The chemical problem at this site on pyroglutamyl-peptidase I was to cover a patch of strand and loop where aromatic and small nonpolar side chains lay among arginines, serines and exposed backbone. A binder had to bury the greasy parts without leaving polar groups stripped of water and unpaired.

Target sequence: MRELNVVISGFDHYDGVDVNPAIEVPKAIAEQGLGPASSPDDPLDQVEVTIHVVSIPVSFAKAWPTLKETIEATRPDIVIATGLKHSARGVMLERCATNLMDTAKPDADNVTPRREPIDPDGPAAYWTRLPLRSILNDFADDSIPATLSSDAGTFVCNSLFYNLLNWTATQERVLGGFVSFPLVGPAHSSQNGLPLEQQIAAGRDVVREAVRYYLKPSSSDILIA

Starting minibinder, 63 residues: VRSSFDYRFIDAFEVEFEGKLYFVLQFKTPDGNLYEVFDENGNHVVSVYSDDSPDDVLEKILR

In silico complex, binder last:
Amino acid sequence: MRELNVVISGFDHYDGVDVNPAIEVPKAIAEQGLGPASSPDDPLDQVEVTIHVVSIPVSFAKAWPTLKETIEATRPDIVIATGLKHSARGVMLERCATNLMDTAKPDADNVTPRREPIDPDGPAAYWTRLPLRSILNDFADDSIPATLSSDAGTFVCNSLFYNLLNWTATQERVLGGFVSFPLVGPAHSSQNGLPLEQQIAAGRDVVREAVRYYLKPSSSDILIA
Amino acid sequence: VRSSFDYRFIDAFEVEFEGKLYFVLQFKTPDGNLYEVFDENGNHVVSVYSDDSPDDVLEKILR
């Protein structure tokens, strides 16, 4: 039986948010598992997946080192960072991380970088390593409201995502990406939000497709514009 | 990356060149258009500043 390690991170808290999907979704996936294979030839039947959940401080200085500590301890094949995006109306798959810190809002260390690079020598952006097309297809099949995003912001979420992809680029075979969750709330409300159960299903779909792609890469399902 | 971080996202698109798929992020910067090019696995290939069209830039780089 082949074994895979998956790290899923979420941020530890958000001001004014009672139910934080960025940590509750990873916890639920680790507790509930990935569910049964979808078909007889599903690669998921050929692997044992271990889920490692990491709570990340909202800190430019500490976010990446905290995630990297777990990465080094578990040596994962797949790393999926998550965060809350207050403006999202559905699950957002982030296509890229940009090389920029620019915020008037202080982080947990009371730091407010203005128009500063994350890596002065790095590219302006990194493209996700997740198989976005197949993930979106699963979301559609499961009736999960979702879109692609090219704007992970310029706060700690984007900084973590950029550092993750920068690190992933030095690795031979590791997938990395970022999922932005909306607020938890009732379906079809005028408020932004999705029921937590639906967000857990989305997170599970992301992990399942990342594992399938890791085991059997397909050019038709990897990245989309 | 420049000291003036005034990147404006323009477009994200896929390009097929010689049977291989590439992904491109296009930004407008004070120094012109910036193209960040990635292969189909998401590996960064090259960063290019150019005012040429995206197709012309990619042909010159990926040739």

The structures and effects on binding described here came from prediction, so they are plausible estimates and not measurements.

The starting binder presented a sheet to the target. Its second strand laid F23, L25 and F27 across target W127, C96, A125 and T98, while its third brought E36 and F38 to target residues 123 to 127. Each mutant was made from, and compared with, the best design so far, called the template.

Y7F was predicted to boost binding and became the template. This binder loop residue rested against target A124 with either ring. The change removed only a hydroxyl, so a wholly nonpolar ring probably suited the alanine's surroundings better.

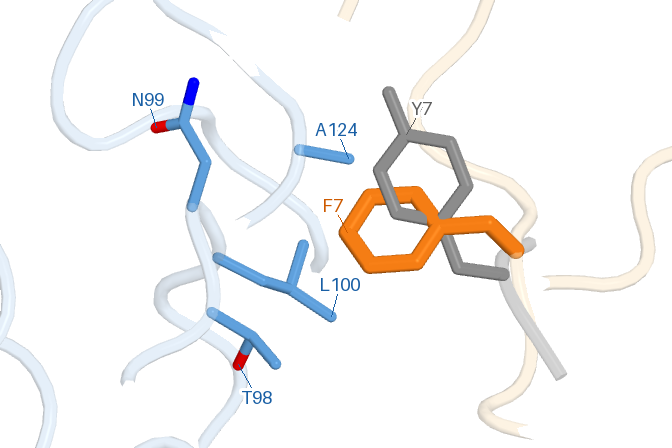
Y7F near target T98, N99, L100 and A124, with the old side chain gray, the new one orange and target residues blue. In every panel, a dashed line is a polar contact in that particular model; the discussion ignores those that don't recur across predictions.

With L25H, predicted binding was far weaker. The leucine, on the second strand, had nestled against target C96, A125 and W127, whereas the mutant could not be placed reliably. A polar imidazole was presumably costly to bury on so hydrophobic a surface.

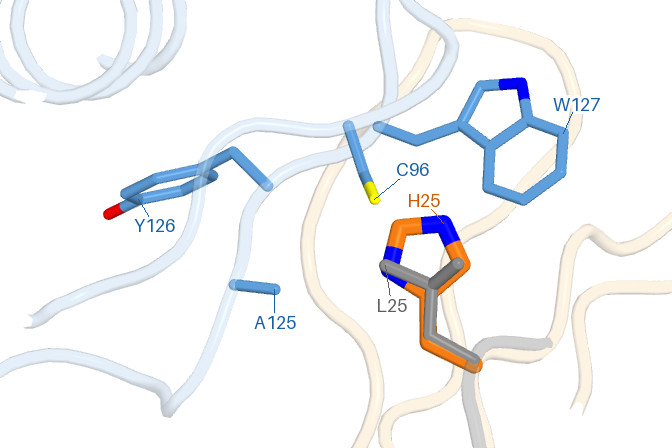
L25H laid onto the template's pose, with target C96, A125, Y126 and W127.

L21I/N41E scored above the template and replaced it. On the second strand, L21 had only grazed target S219, while isoleucine settled against target L223. Loop residue 41 kept its hydrogen bond to target R129, made through the binder's backbone. Both the new nonpolar contact and an acid near the arginine could have helped, and the two were not separated.

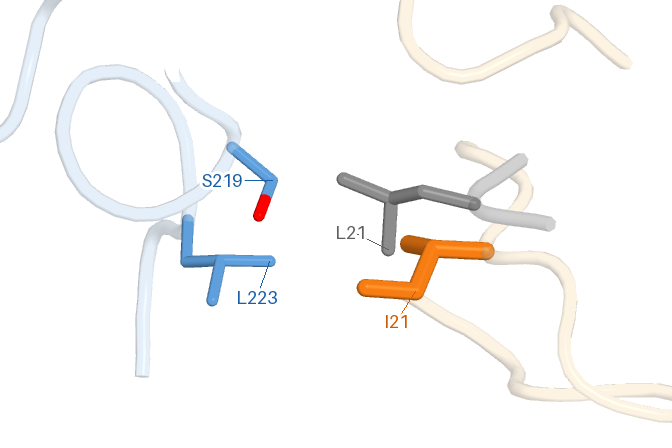
L21I with target S219 and L223.

F38D/E40F was predicted to diminish binding sharply. F38, on the third strand, had lain against target Y126 and W127, and loop residue E40 had skimmed target Y213, S219 and I222. No dependable pose emerged for the mutant. Putting a carboxylate against aromatic residues seemed the likelier harm, though the change at 40 may have contributed.

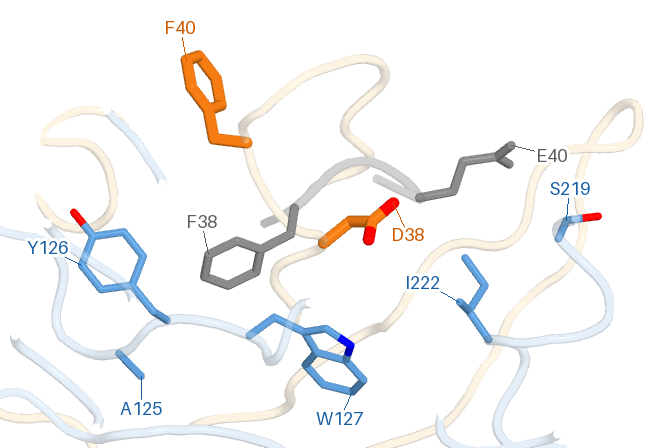
F38D/E40F laid onto the template's pose, with target A125, Y126, W127, S219 and I222.

V1F/R2K left predicted binding about the same and was not kept. V1 had no persistent contact in this template; phenylalanine reached target A124, but binder F7 lost its hold there. Lysine gave up R2's faint contact with target R115. One ring apparently just took over from another.

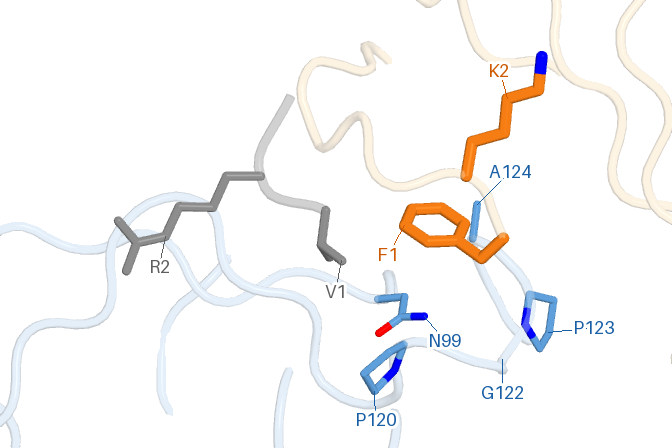
V1F/R2K with the old binder laid onto the new pose, near target N99, P120, G122, P123 and A124.

F9L/S47Q scored level with the template, which stayed in place. On the first strand, F9 had leaned on target S150, whereas leucine only brushed it and target C96. Residue 47, on the fourth strand, remained marginal near target P123, with glutamine also skimming A124. Either these contacts mattered little or the changes offset each other.

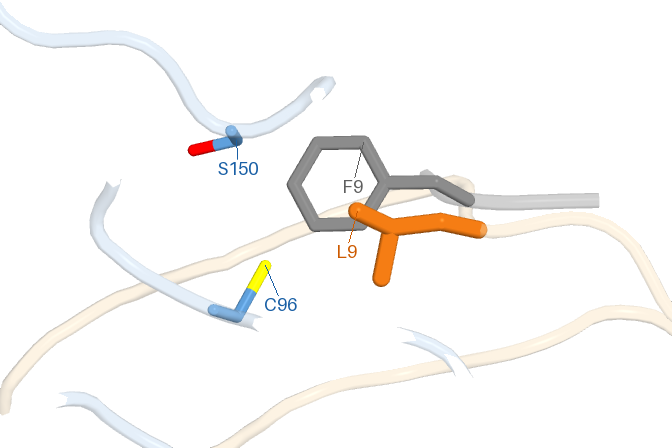
F9L with target C96 and S150.

Predicted binding was much weaker for F27L. The ring had spanned target T98, A124 and A125, but leucine held only A124. Binder F7 picked up T98 and binder F38 picked up A125 without making good the loss, suggesting that this spot needed a broad, flat side chain.

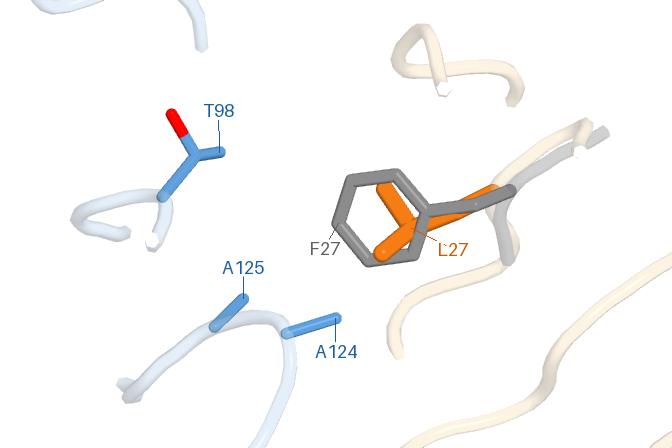
F27L with target T98, A124 and A125.

F9L/E41R was predicted to strengthen binding, and both changes were carried forward. This time leucine sat against target S150 as phenylalanine had, and residue 41 kept its backbone bond to target R129. That bond had now survived neutral, acidic and basic side chains. The contacts did not explain the gain, and neither change had been tried alone.

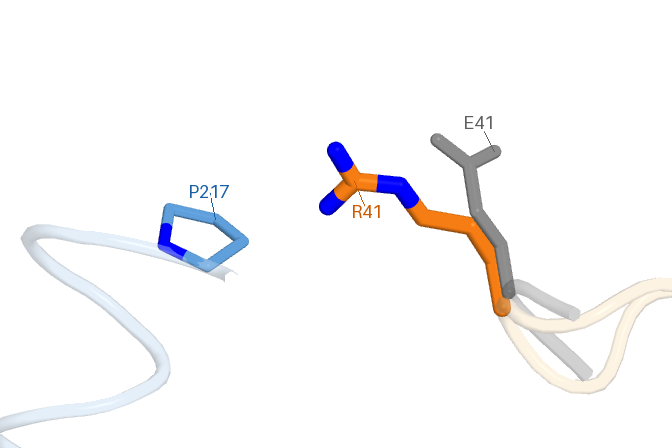
E41R with target P217.

F7D scored below the template. Aspartate kept only a tenuous contact with target A124, where the ring had rested firmly. Together with Y7F, this suggested that the position rewarded nonpolar bulk and that polar groups detracted from it.

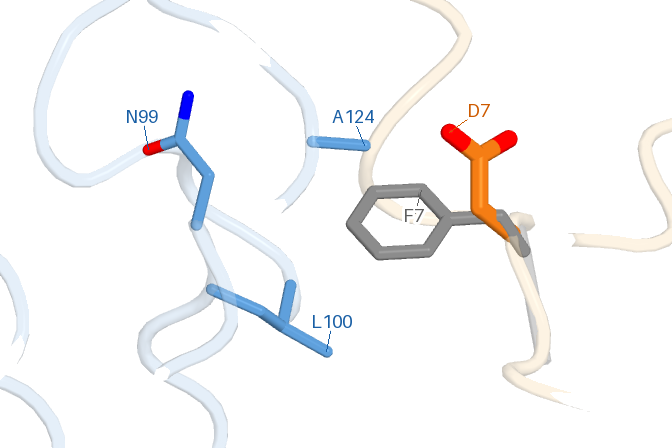
F7D with target N99, L100 and A124.

V1F/L34M was predicted to diminish binding greatly. In this template, V1 made a backbone-to-backbone hydrogen bond with target G122 and lay against target P123 and A124; phenylalanine retained none of this. Third-strand residue 34 only grazed target A124 either way. Binder L9 also lost target S150, and binder F27 lost target T98. Since V1F had been tolerated alongside R2K, the damage may have reflected the now engaged terminus, the methionine, or both.

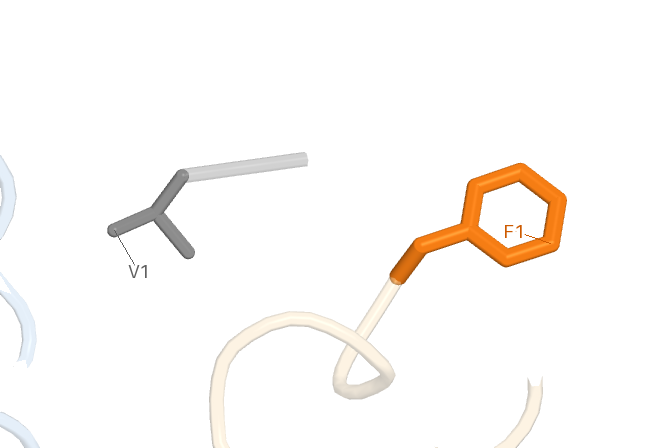
V1F with the old binder laid onto the new pose, where no target residue was close enough to draw.

E36R/E40D scored far below the template. E36 had lain along target P123 and A124 and hydrogen-bonded to the A124 backbone, while E40 by now bonded to target S219 and touched I222. The mutant adopted a different pose, with only glancing contacts from R36 to target A140 and from D40 to target P145, S190 and L194. Reversing one charge and shortening the other side chain probably removed anchors, in unknown proportion.

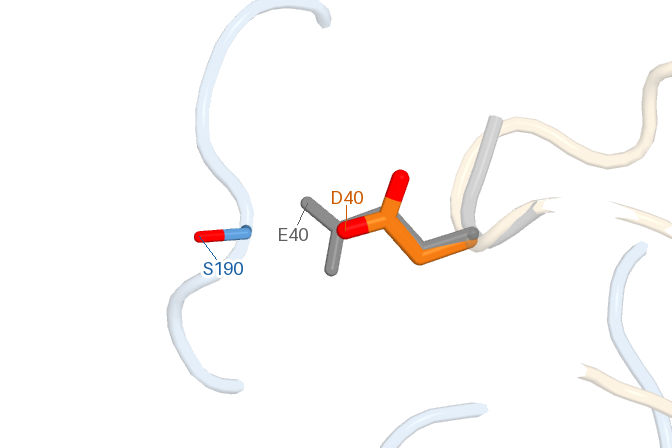
E40D with the old binder laid onto the new pose, near target S190.

For E14I, predicted binding was weaker. This first-strand residue still met target L223, but the hydrogen bond to the backbone of target I224 disappeared. Isoleucine could supply the nonpolar contact but had no side-chain acceptor, which probably accounted for the loss.

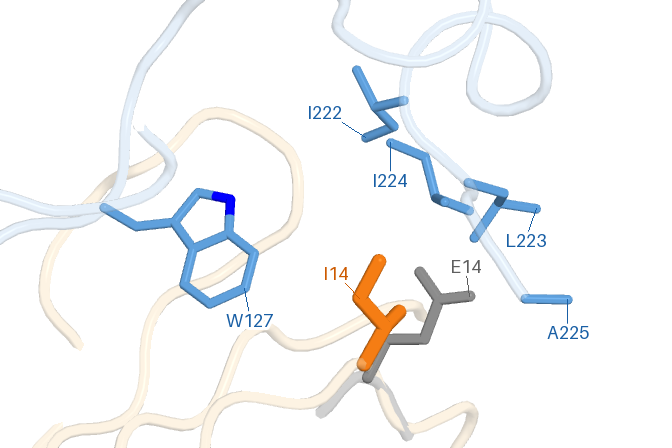
E14I with target W127, I222, L223, I224 and A225.

F5Y made no appreciable difference to predicted binding, so the phenylalanine stayed. Both rings, in the binder's N-terminal loop, rested on target P117. The added hydroxyl seemed neither to find a partner nor to get in the way.

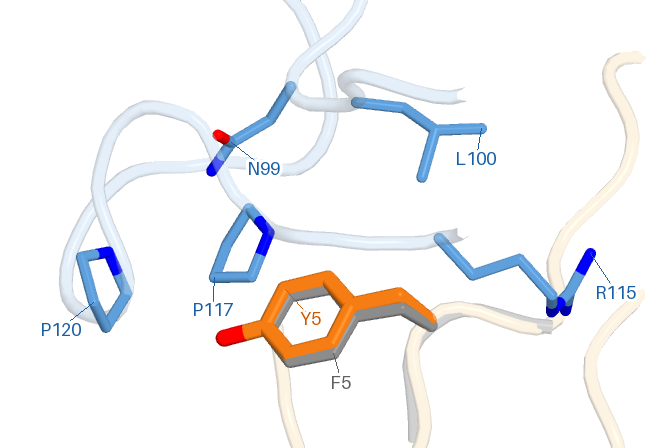
F5Y with target N99, L100, R115, P117 and P120.

E36Y gave far weaker predicted binding. Tyrosine preserved the contacts with target P123 and A124, and even a hydrogen bond to the A124 backbone, but binder H44 lost target P123. That hardly explained so large a drop, although glutamate's charge or slimmer shape may have mattered.

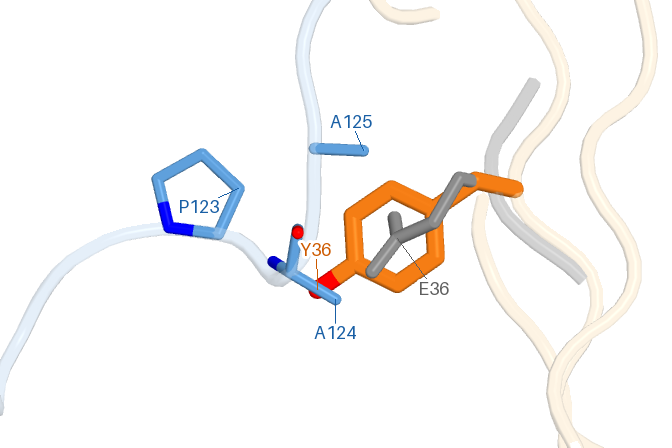
E36Y with target P123, A124 and A125.

A12E was predicted to boost binding and was adopted. The first-strand alanine had only just reached target R95, W127 and S150. Glutamate extended along R95, formed a salt bridge with it and hydrogen-bonded to S150. The longer, acidic side chain appeared to satisfy polar partners that a methyl group had left unused.

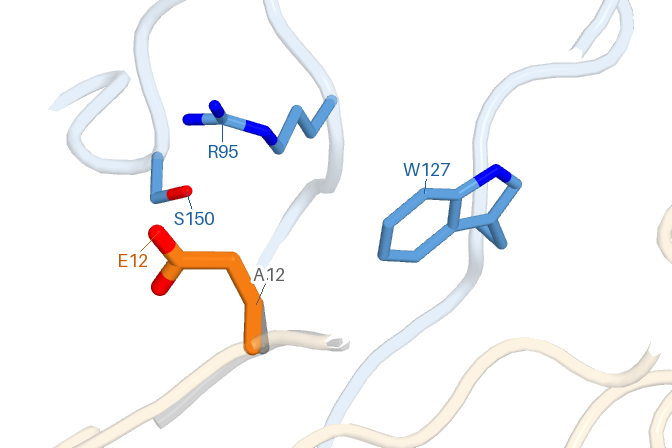
A12E with target R95, W127 and S150.

E36I scored well below the template, by a large margin. Isoleucine touched target A124 and A125 but lost P123 and the backbone hydrogen bond. Binder F23 gained target I224 and binder G42 bonded to target R129, yet binder E14 lost target L223 and its bonds to the I224 and A225 backbone. With the tyrosine result, this suggested that glutamate helped seat the whole sheet in a way that neither bulk nor a hydrogen bond alone reproduced.

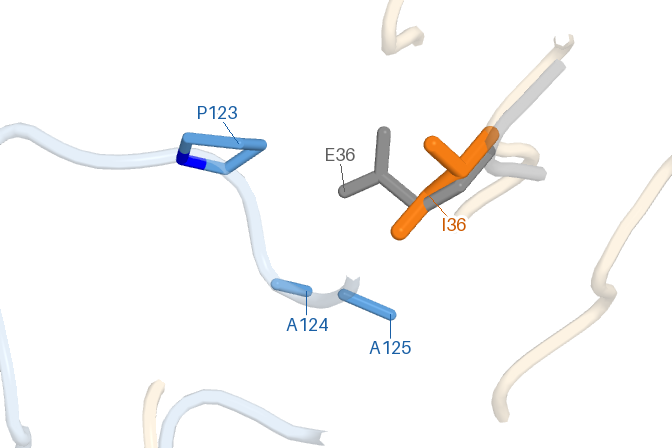
E36I with target P123, A124 and A125.

The best design was the A12E mutant, carrying Y7F/F9L/A12E/L21I/N41R relative to the start. Its predicted binding was far stronger than that of the starting binder, and its interface was modelled with confidence.

Final sequence: VRSSFDFRLIDEFEVEFEGKIYFVLQFKTPDGNLYEVFDERGNHVVSVYSDDSPDDVLEKILR

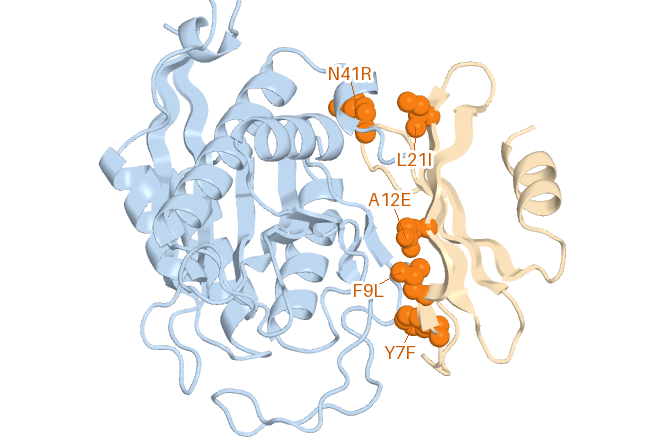
The final complex, with the target pale blue, the binder pale orange and side chains differing from the start as orange spheres.

What the predictions favored for this target was a nonpolar center bordered by well-placed acids. The center called for leucine at binder position 25 against target C96 and W127, a broad ring at 27 over target T98, A124 and A125, and a hydroxyl-free ring at 7 beside target A124. F38 on target Y126 and W127 also looked important, though it was changed only in a pair, and F23 on target W127 and I222 went untested.

Around that center, the predictions favored glutamate at binder position 36 for the target's P123 and A124, at 14 for the backbone of its C-terminus, and at 12 for its R95 and S150. E40 near target S219 and I21 on target L223 had support only from paired changes. Position 5 accepted either ring tried, position 9 could take leucine, and position 41 bonded through its backbone regardless of charge. The changes to avoid were polar or charged groups in the nonpolar center, a smaller side chain at 27, and hydrophobic or aromatic replacements for the glutamates that read the target's backbone.